The target is an SSCRP, a small secreted cysteine-rich protein from the fungus Trichoderma. Its binding site combines strand residues, several of them hydrophobic, with neighbouring loops and short helical stretches. All structures and binding effects described here are computed predictions, and none has been measured.

Target sequence: MRFSEIFTFVACLATTAMAGADDKTPKASPSVYVCEHVGFGGLCRHLGAPLDSCQNVPADLNHKLSAVRPNLAAGVCRFYDDFNCQGNSFISTYPGVSDIVSIHPAFNDKIISFKCTGI

Starting design, a 72-residue minibinder: GNGDDSDEEARMTGEEKLVFRRNYRIIRRFLAAGDKKSAISILTQAIYAMKATGKFPKEVREMEAWLRRVKQ

Computed backbone of the complex, before any changes:
Amino acid sequence: MRFSEIFTFVACLATTAMAGADDKTPKASPSVYVCEHVGFGGLCRHLGAPLDSCQNVPADLNHKLSAVRPNLAAGVCRFYDDFNCQGNSFISTYPGVSDIVSIHPAFNDKIISFKCTGI
Amino acid sequence: GNGDDSDEEARMTGEEKLVFRRNYRIIRRFLAAGDKKSAISILTQAIYAMKATGKFPKEVREMEAWLRRVKQ
């Protein structure tokens, strides 16, 4: 039994109120929402994420991040533990990682740069 | 009632369905490209997010089985 058979019922979506443009047209500029504390608590900021462009986390947030959330327009983002998209990395996509301590403990308070490629 | 977990599984919000479908598509894309590491990363995150809702235990079990198969 394949998992794809399980997801068939999802395709029936019932075309509820959520059939709007959110699914097809990510009109917001690519960005990543980042926060100091797990569960998106503490100091939070929206960081611009121009596609295919390495972004360094602002100095006041370096080594502080425990939650990250690329928006839909950012697509798939890679988060690095050194400047200029160097070093070790993990990828994430919306809704991101609310708890880096649990999911990527080696990266908690280590993220310094990121790059998003869209979808 | 608030104890009817199986009925609530069939009633994903539109936003939950959007996120679930999008992540499924991304995982499949990485698998088709042969990038198991990326597929495992996103699948693990999707399982975590779904578990945190407490609403979809059947789907969580199926995704966990999928994760095990991808890791083989």

Two binder helices face the site. On helix 2, Val19 and Asn23 meet target Tyr94, Arg22 reaches target Leu72 and Thr93, and Ile26 and Phe30 share target Val76. On helix 3, Ser38, Ser41, Ile42 and Gln45 line up along target Ile91 to Thr93, while Tyr48 hydrogen-bonds to target Asp99 and rests against Ser102 and Ile103. Each round alters the best design so far, the incumbent, and is compared with it.

Round 1 makes the mutation F30K in helix 2, and the predicted effect is negative. The phenylalanine covers target Val76 and Ile91, whereas lysine only grazes Ile91. A flexible, charged side chain is probably a poor cover for these two hydrophobic strand residues.

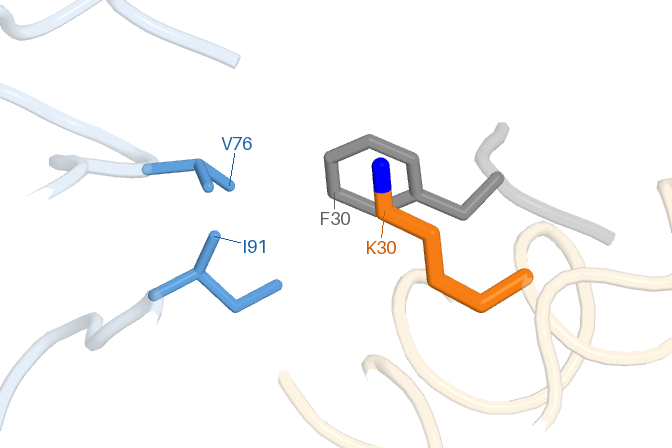
F30K, with the old side chain in gray, the new one in orange and target Val76 and Ile91 in blue. Only one of the repeated predictions is pictured each time, with dashes for its possible hydrogen bonds; the text goes by what most predictions agree on, which may be fewer bonds.

In round 2, Q45L in helix 3 is inferior by the score. Glutamine hydrogen-bonds to target Ser92 and to the backbone of target Ile91. Leucine keeps the packing against target Ser92 and Val97 but can form neither bond, which suggests that filling this space is not enough without the polar amide.

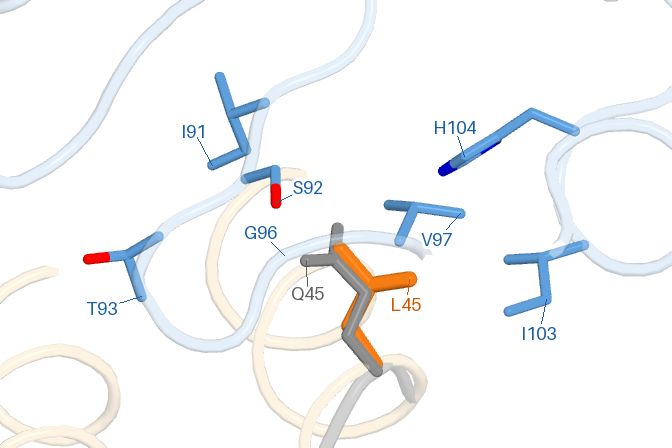
Q45L among target Ile91, Ser92, Val97 and His104.

Round 3 tries E15F in helix 2, with a positive predicted effect. The glutamate only brushes target Met18 and Tyr94, while phenylalanine settles against target Leu72 and Tyr94. Burying this nonpolar surface plausibly explains the gain, even though binder Ile26 loses touch with target Thr93 as the pose adjusts. The E15F design becomes the incumbent.

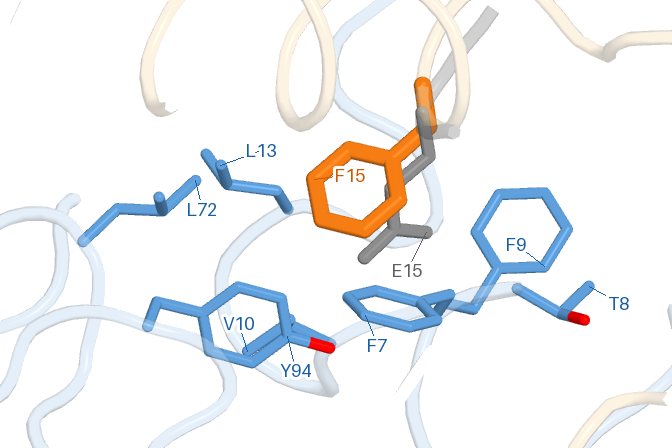
E15F near target Leu72 and Tyr94, with the old binder laid onto the new pose.

I26M, the helix 2 mutation of round 4, scores as inferior. Isoleucine contacts target Val76, and methionine reaches both Val76 and Thr93, so the contacts do not explain the loss. One possibility is that the more flexible methionine costs more to hold in place.

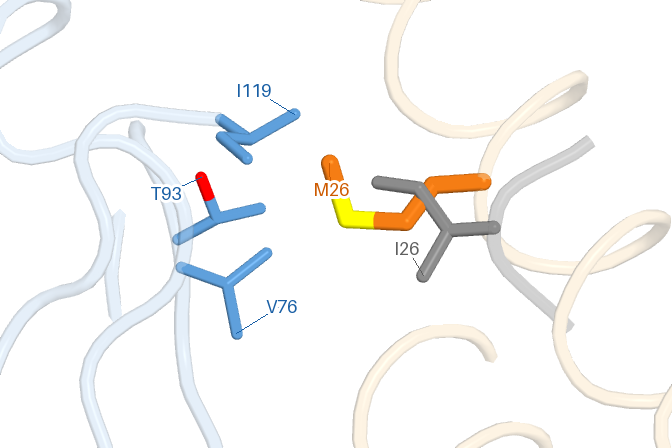
I26M beside target Val76, Thr93 and Ile119.

Round 5 pairs E16L in helix 2 with A46K in helix 3, and the predicted effect is strongly negative. Neither position has a steady target contact before or after. The binder does rearrange around target Thr93, which loses its contacts with binder Arg22 and Ile42 and gains others with Asn23 and Ile26. That exchange does not clearly account for so large a drop, and neither mutation can be blamed alone.

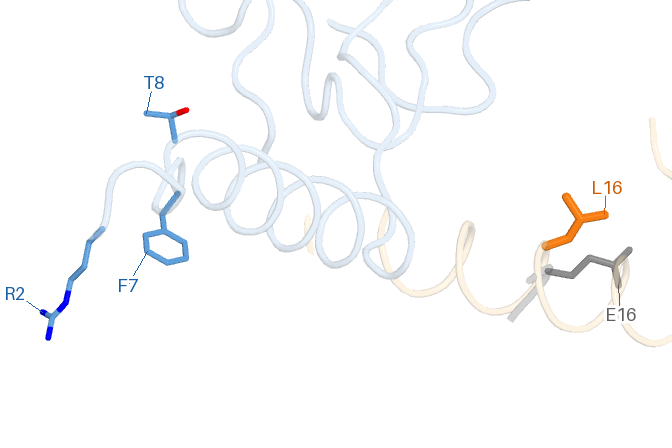
E16L with target Arg2, Phe7 and Thr8.

With N23Q in round 6, the score is essentially unchanged. On helix 2, asparagine hydrogen-bonds to the backbone of target Tyr94, while glutamine, one carbon longer, merely skims the target loop from Thr93 to Pro95. Apparently this bond can be lost at little predicted cost. The incumbent keeps Asn23.

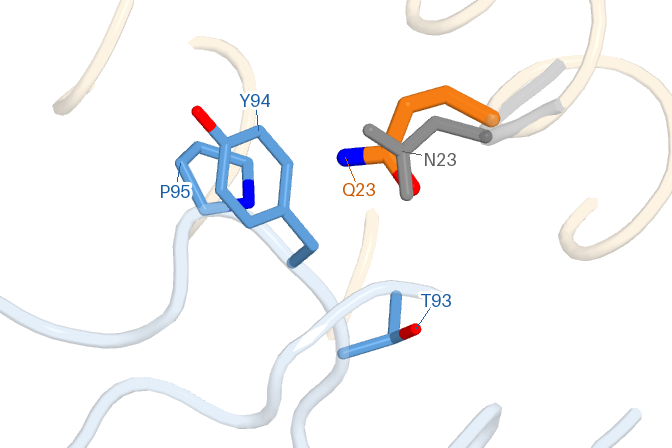
N23Q by target Thr93, Tyr94 and Pro95, with the old binder superposed on the new pose.

Round 7 combines F15E and E16K, and the pair is inferior by the score. Restoring glutamate gives up the ring's packing on target Leu72 and Tyr94 for a faint contact with target Lys24. Binder position 16 still has no steady partner. The result agrees with round 3, although any contribution from E16K cannot be separated out.

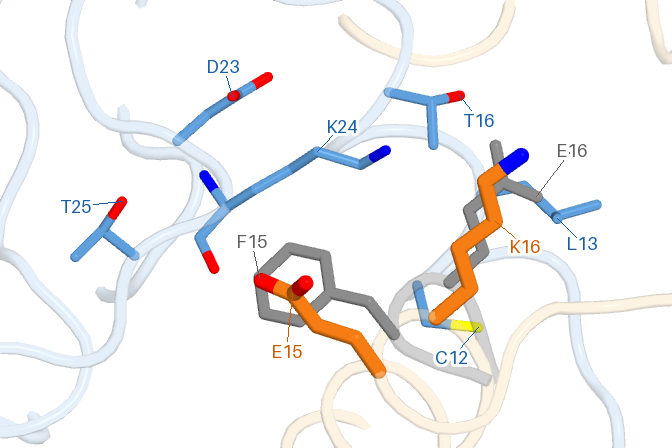
F15E and E16K with target Leu13, Asp23 and Lys24, the old binder laid onto the new pose.

For Q45K in round 8, the predicted effect is strongly negative. The variant cannot be placed reliably on the target, so its new contacts are unknown. Lysine presumably fails to reproduce the glutamine's bonds to target Ile91 and Ser92, and it brings a charge that may be costly to bury. Both a nonpolar and a charged replacement thus fall short of the amide.

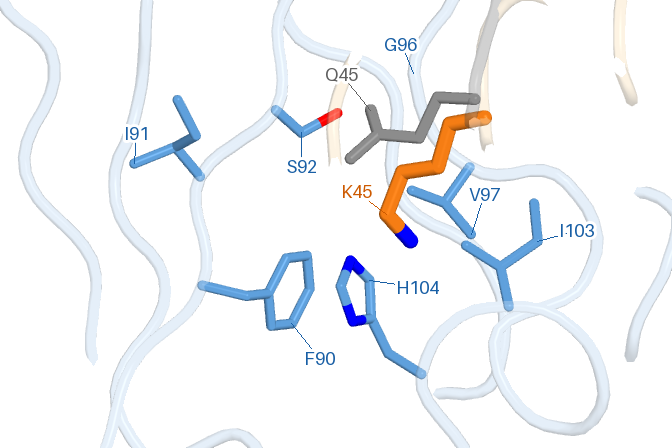
Q45K laid onto the earlier design's pose, near target Ile91, Ser92 and Val97.

Round 9 introduces F15V together with the loop mutation K55I, and the predicted effect is negative. Valine makes no lasting target contact, where phenylalanine reaches target Leu72 and Tyr94. Binder position 55 holds no steady contact in either form. The two mutations are not isolated, but a likely reading is that position 15 needs reach as well as hydrophobicity.

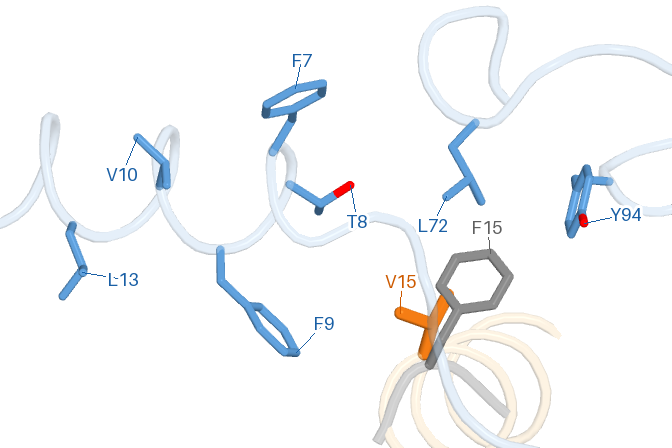
F15V with target Leu72 and Tyr94.

In round 10, S38W in helix 3 comes out level with the incumbent. Serine already touches target Ile91, and tryptophan keeps that contact while extending to target Arg78. There seems to be room for a large ring here, but the added surface brings no predicted benefit, so Ser38 stays.

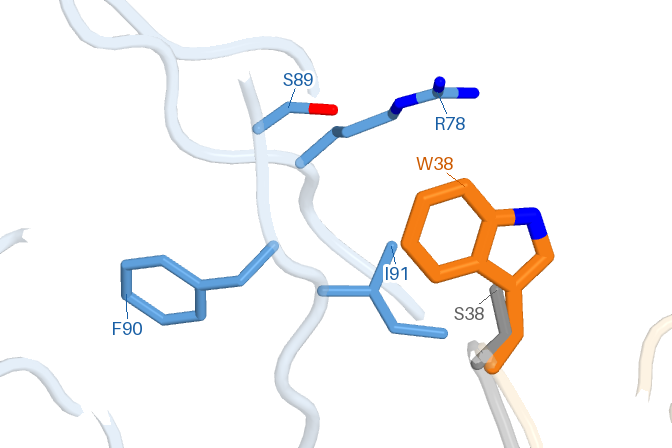
S38W beside target Arg78 and Ile91.

R22A, in round 11, is inferior by the score. Arginine lies against target Leu72 and hydrogen-bonds to target Thr93, whereas alanine scarcely reaches target Leu72 and Ile119. Neighbours on helix 2 pick up contacts with Leu72 and Thr93, but binder Tyr48 loses its bond to target Asp99. The neighbours apparently cannot make up for what is lost.

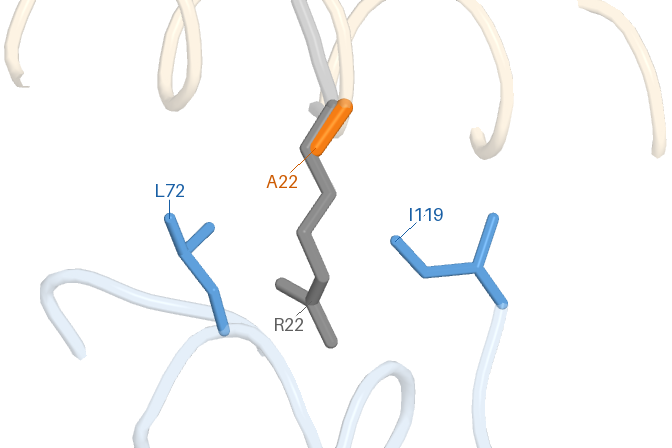
R22A near target Leu72 and Ile119, with the old binder overlaid on the new pose.

Round 12 joins R22H with E59K in helix 4, and the result is superior by the score. Histidine preserves the arginine's contact with target Leu72 and its hydrogen bond to Thr93, and it also packs against Thr93. In the shifted pose, binder Arg25 and Arg29 engage target Ile119, and binder Ile26 regains target Thr93. Lys59 lightly touches target Phe3 and Ile6, where the glutamate has no steady contact. A compact polar ring may suit position 22, but the credit belongs to the pair. Both mutations join E15F in the incumbent.

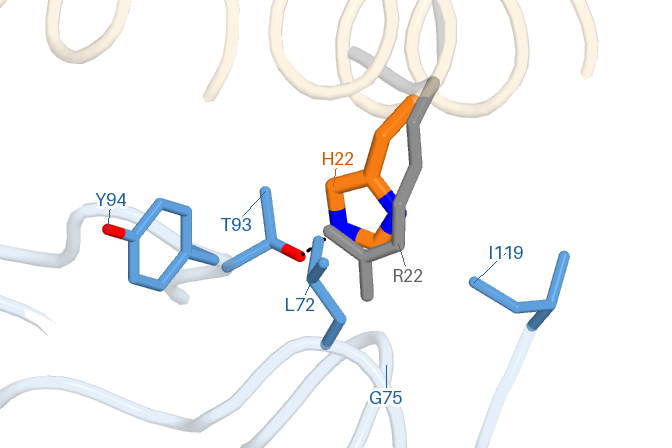
R22H with target Leu72, Thr93 and Ile119, the old binder laid onto the new pose.

Round 13 tests L18E in helix 2 with I42Q in helix 3, and the predicted effect is negative by a wide margin. Position 18 still contacts target Leu72, but now sets a charged residue against a hydrophobic one. Isoleucine at 42 spans target Ile91, Ser92 and Thr93, while glutamine keeps only Thr93, adding a bond to its backbone. Either mutation could be responsible, since each puts a polar group where a nonpolar side chain meets the target.

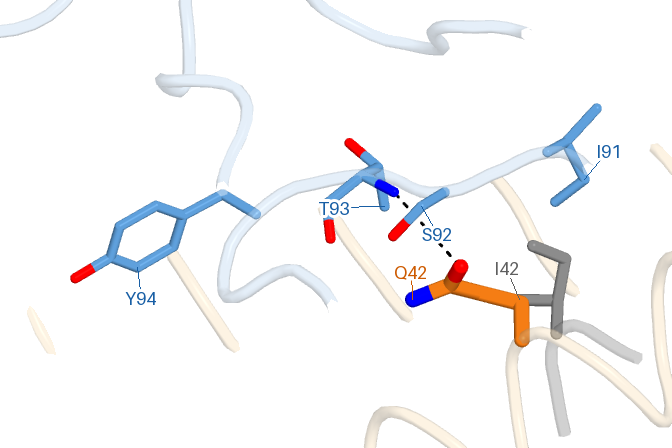
I42Q along target Ile91, Ser92, Thr93 and Tyr94.

The predicted effect of S41T, in round 14, is positive. In the incumbent, this helix 3 serine makes only glancing contact with target Ile91 and His104, whereas threonine sits against Ile91. Its extra methyl group probably improves the fit while retaining a hydroxyl. Binder Phe20 and Arg25 lose their packing on target Phe7 and Ile119, respectively, yet S41T is carried forward.

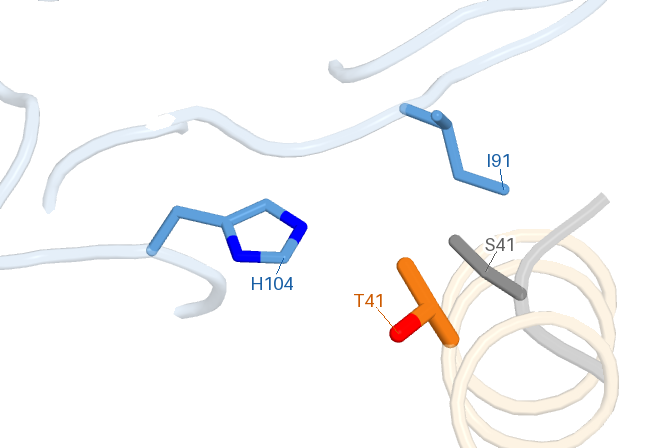
S41T next to target Ile91 and His104.

Round 15 makes R25K in helix 2, and the predicted effect is neutral. Both side chains only brush target Ile119. Exchanging one positive residue for another at so marginal a contact would be expected to matter little, and the incumbent stands.

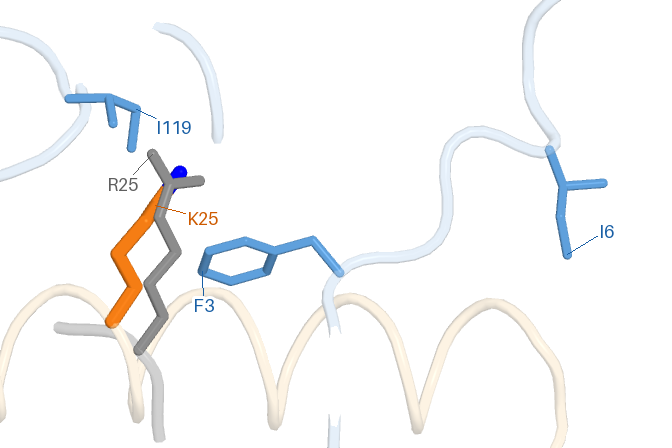
R25K with target Phe3, Ile6 and Ile119.

In round 16, S38Y leaves the score about where it is. Serine now hardly meets target Ile91, while tyrosine lies against target Ile91 and Arg78 and hydrogen-bonds to the latter. As with tryptophan, the added contacts bring no clear gain, perhaps because they only replace interactions with water. Ser38 is retained.

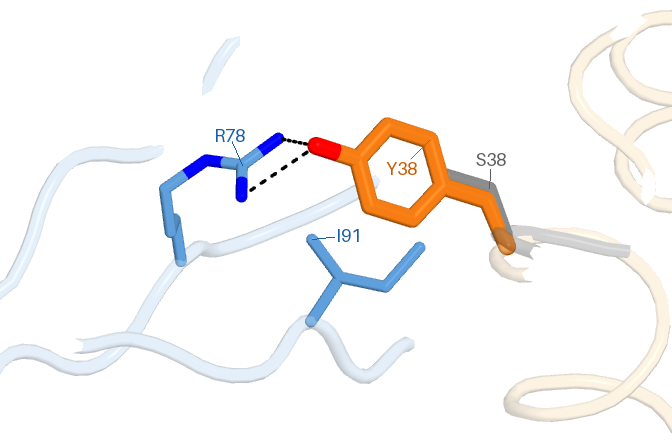
S38Y against target Arg78 and Ile91.

The best design overall is the one from round 14, carrying E15F, R22H, S41T and E59K. It is far superior to the start by the score, and its interface is predicted with confidence.

Final sequence: GNGDDSDEEARMTGFEKLVFRHNYRIIRRFLAAGDKKSAITILTQAIYAMKATGKFPKKVREMEAWLRRVKQ

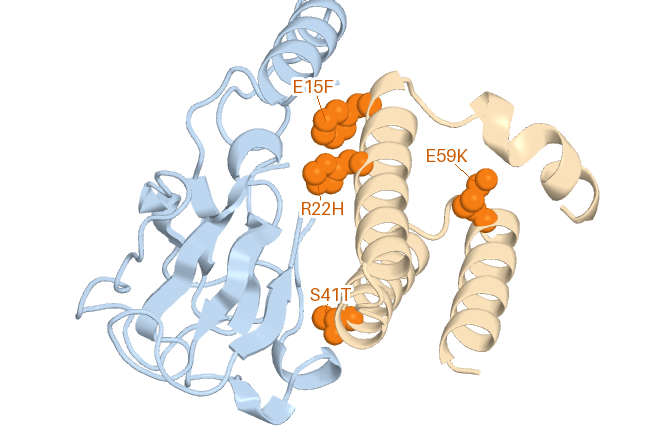
The whole final complex, with the target in pale blue, the binder in pale orange and the side chains that differ from the start as orange spheres.

Against this target, the predictions favor hydrophobic cover with a few well-placed polar groups. On binder helix 2, that means a large aromatic residue at 15, joining Val19 on target Tyr94, along with isoleucine at 26 and phenylalanine at 30 over target Val76. Position 22 does best with a side chain that both contacts target Leu72 and hydrogen-bonds to Thr93, as histidine does. On helix 3, the favored design sets Thr41 and Ile42 against target Ile91 and uses the amide of Gln45 to bond to the Ile91 backbone, Ser92 and His104. Binder Tyr48 bonds to target Asp99, though no mutation tests it.

The predictions argue against lysine at 30 or 45, leucine at 45, methionine at 26 and alanine at 22. They also strongly disfavor the pairs E16L with A46K and L18E with I42Q. The substitutions tried at 23, 25 and 38 make little difference, so an added contact should not by itself be read as tighter predicted binding.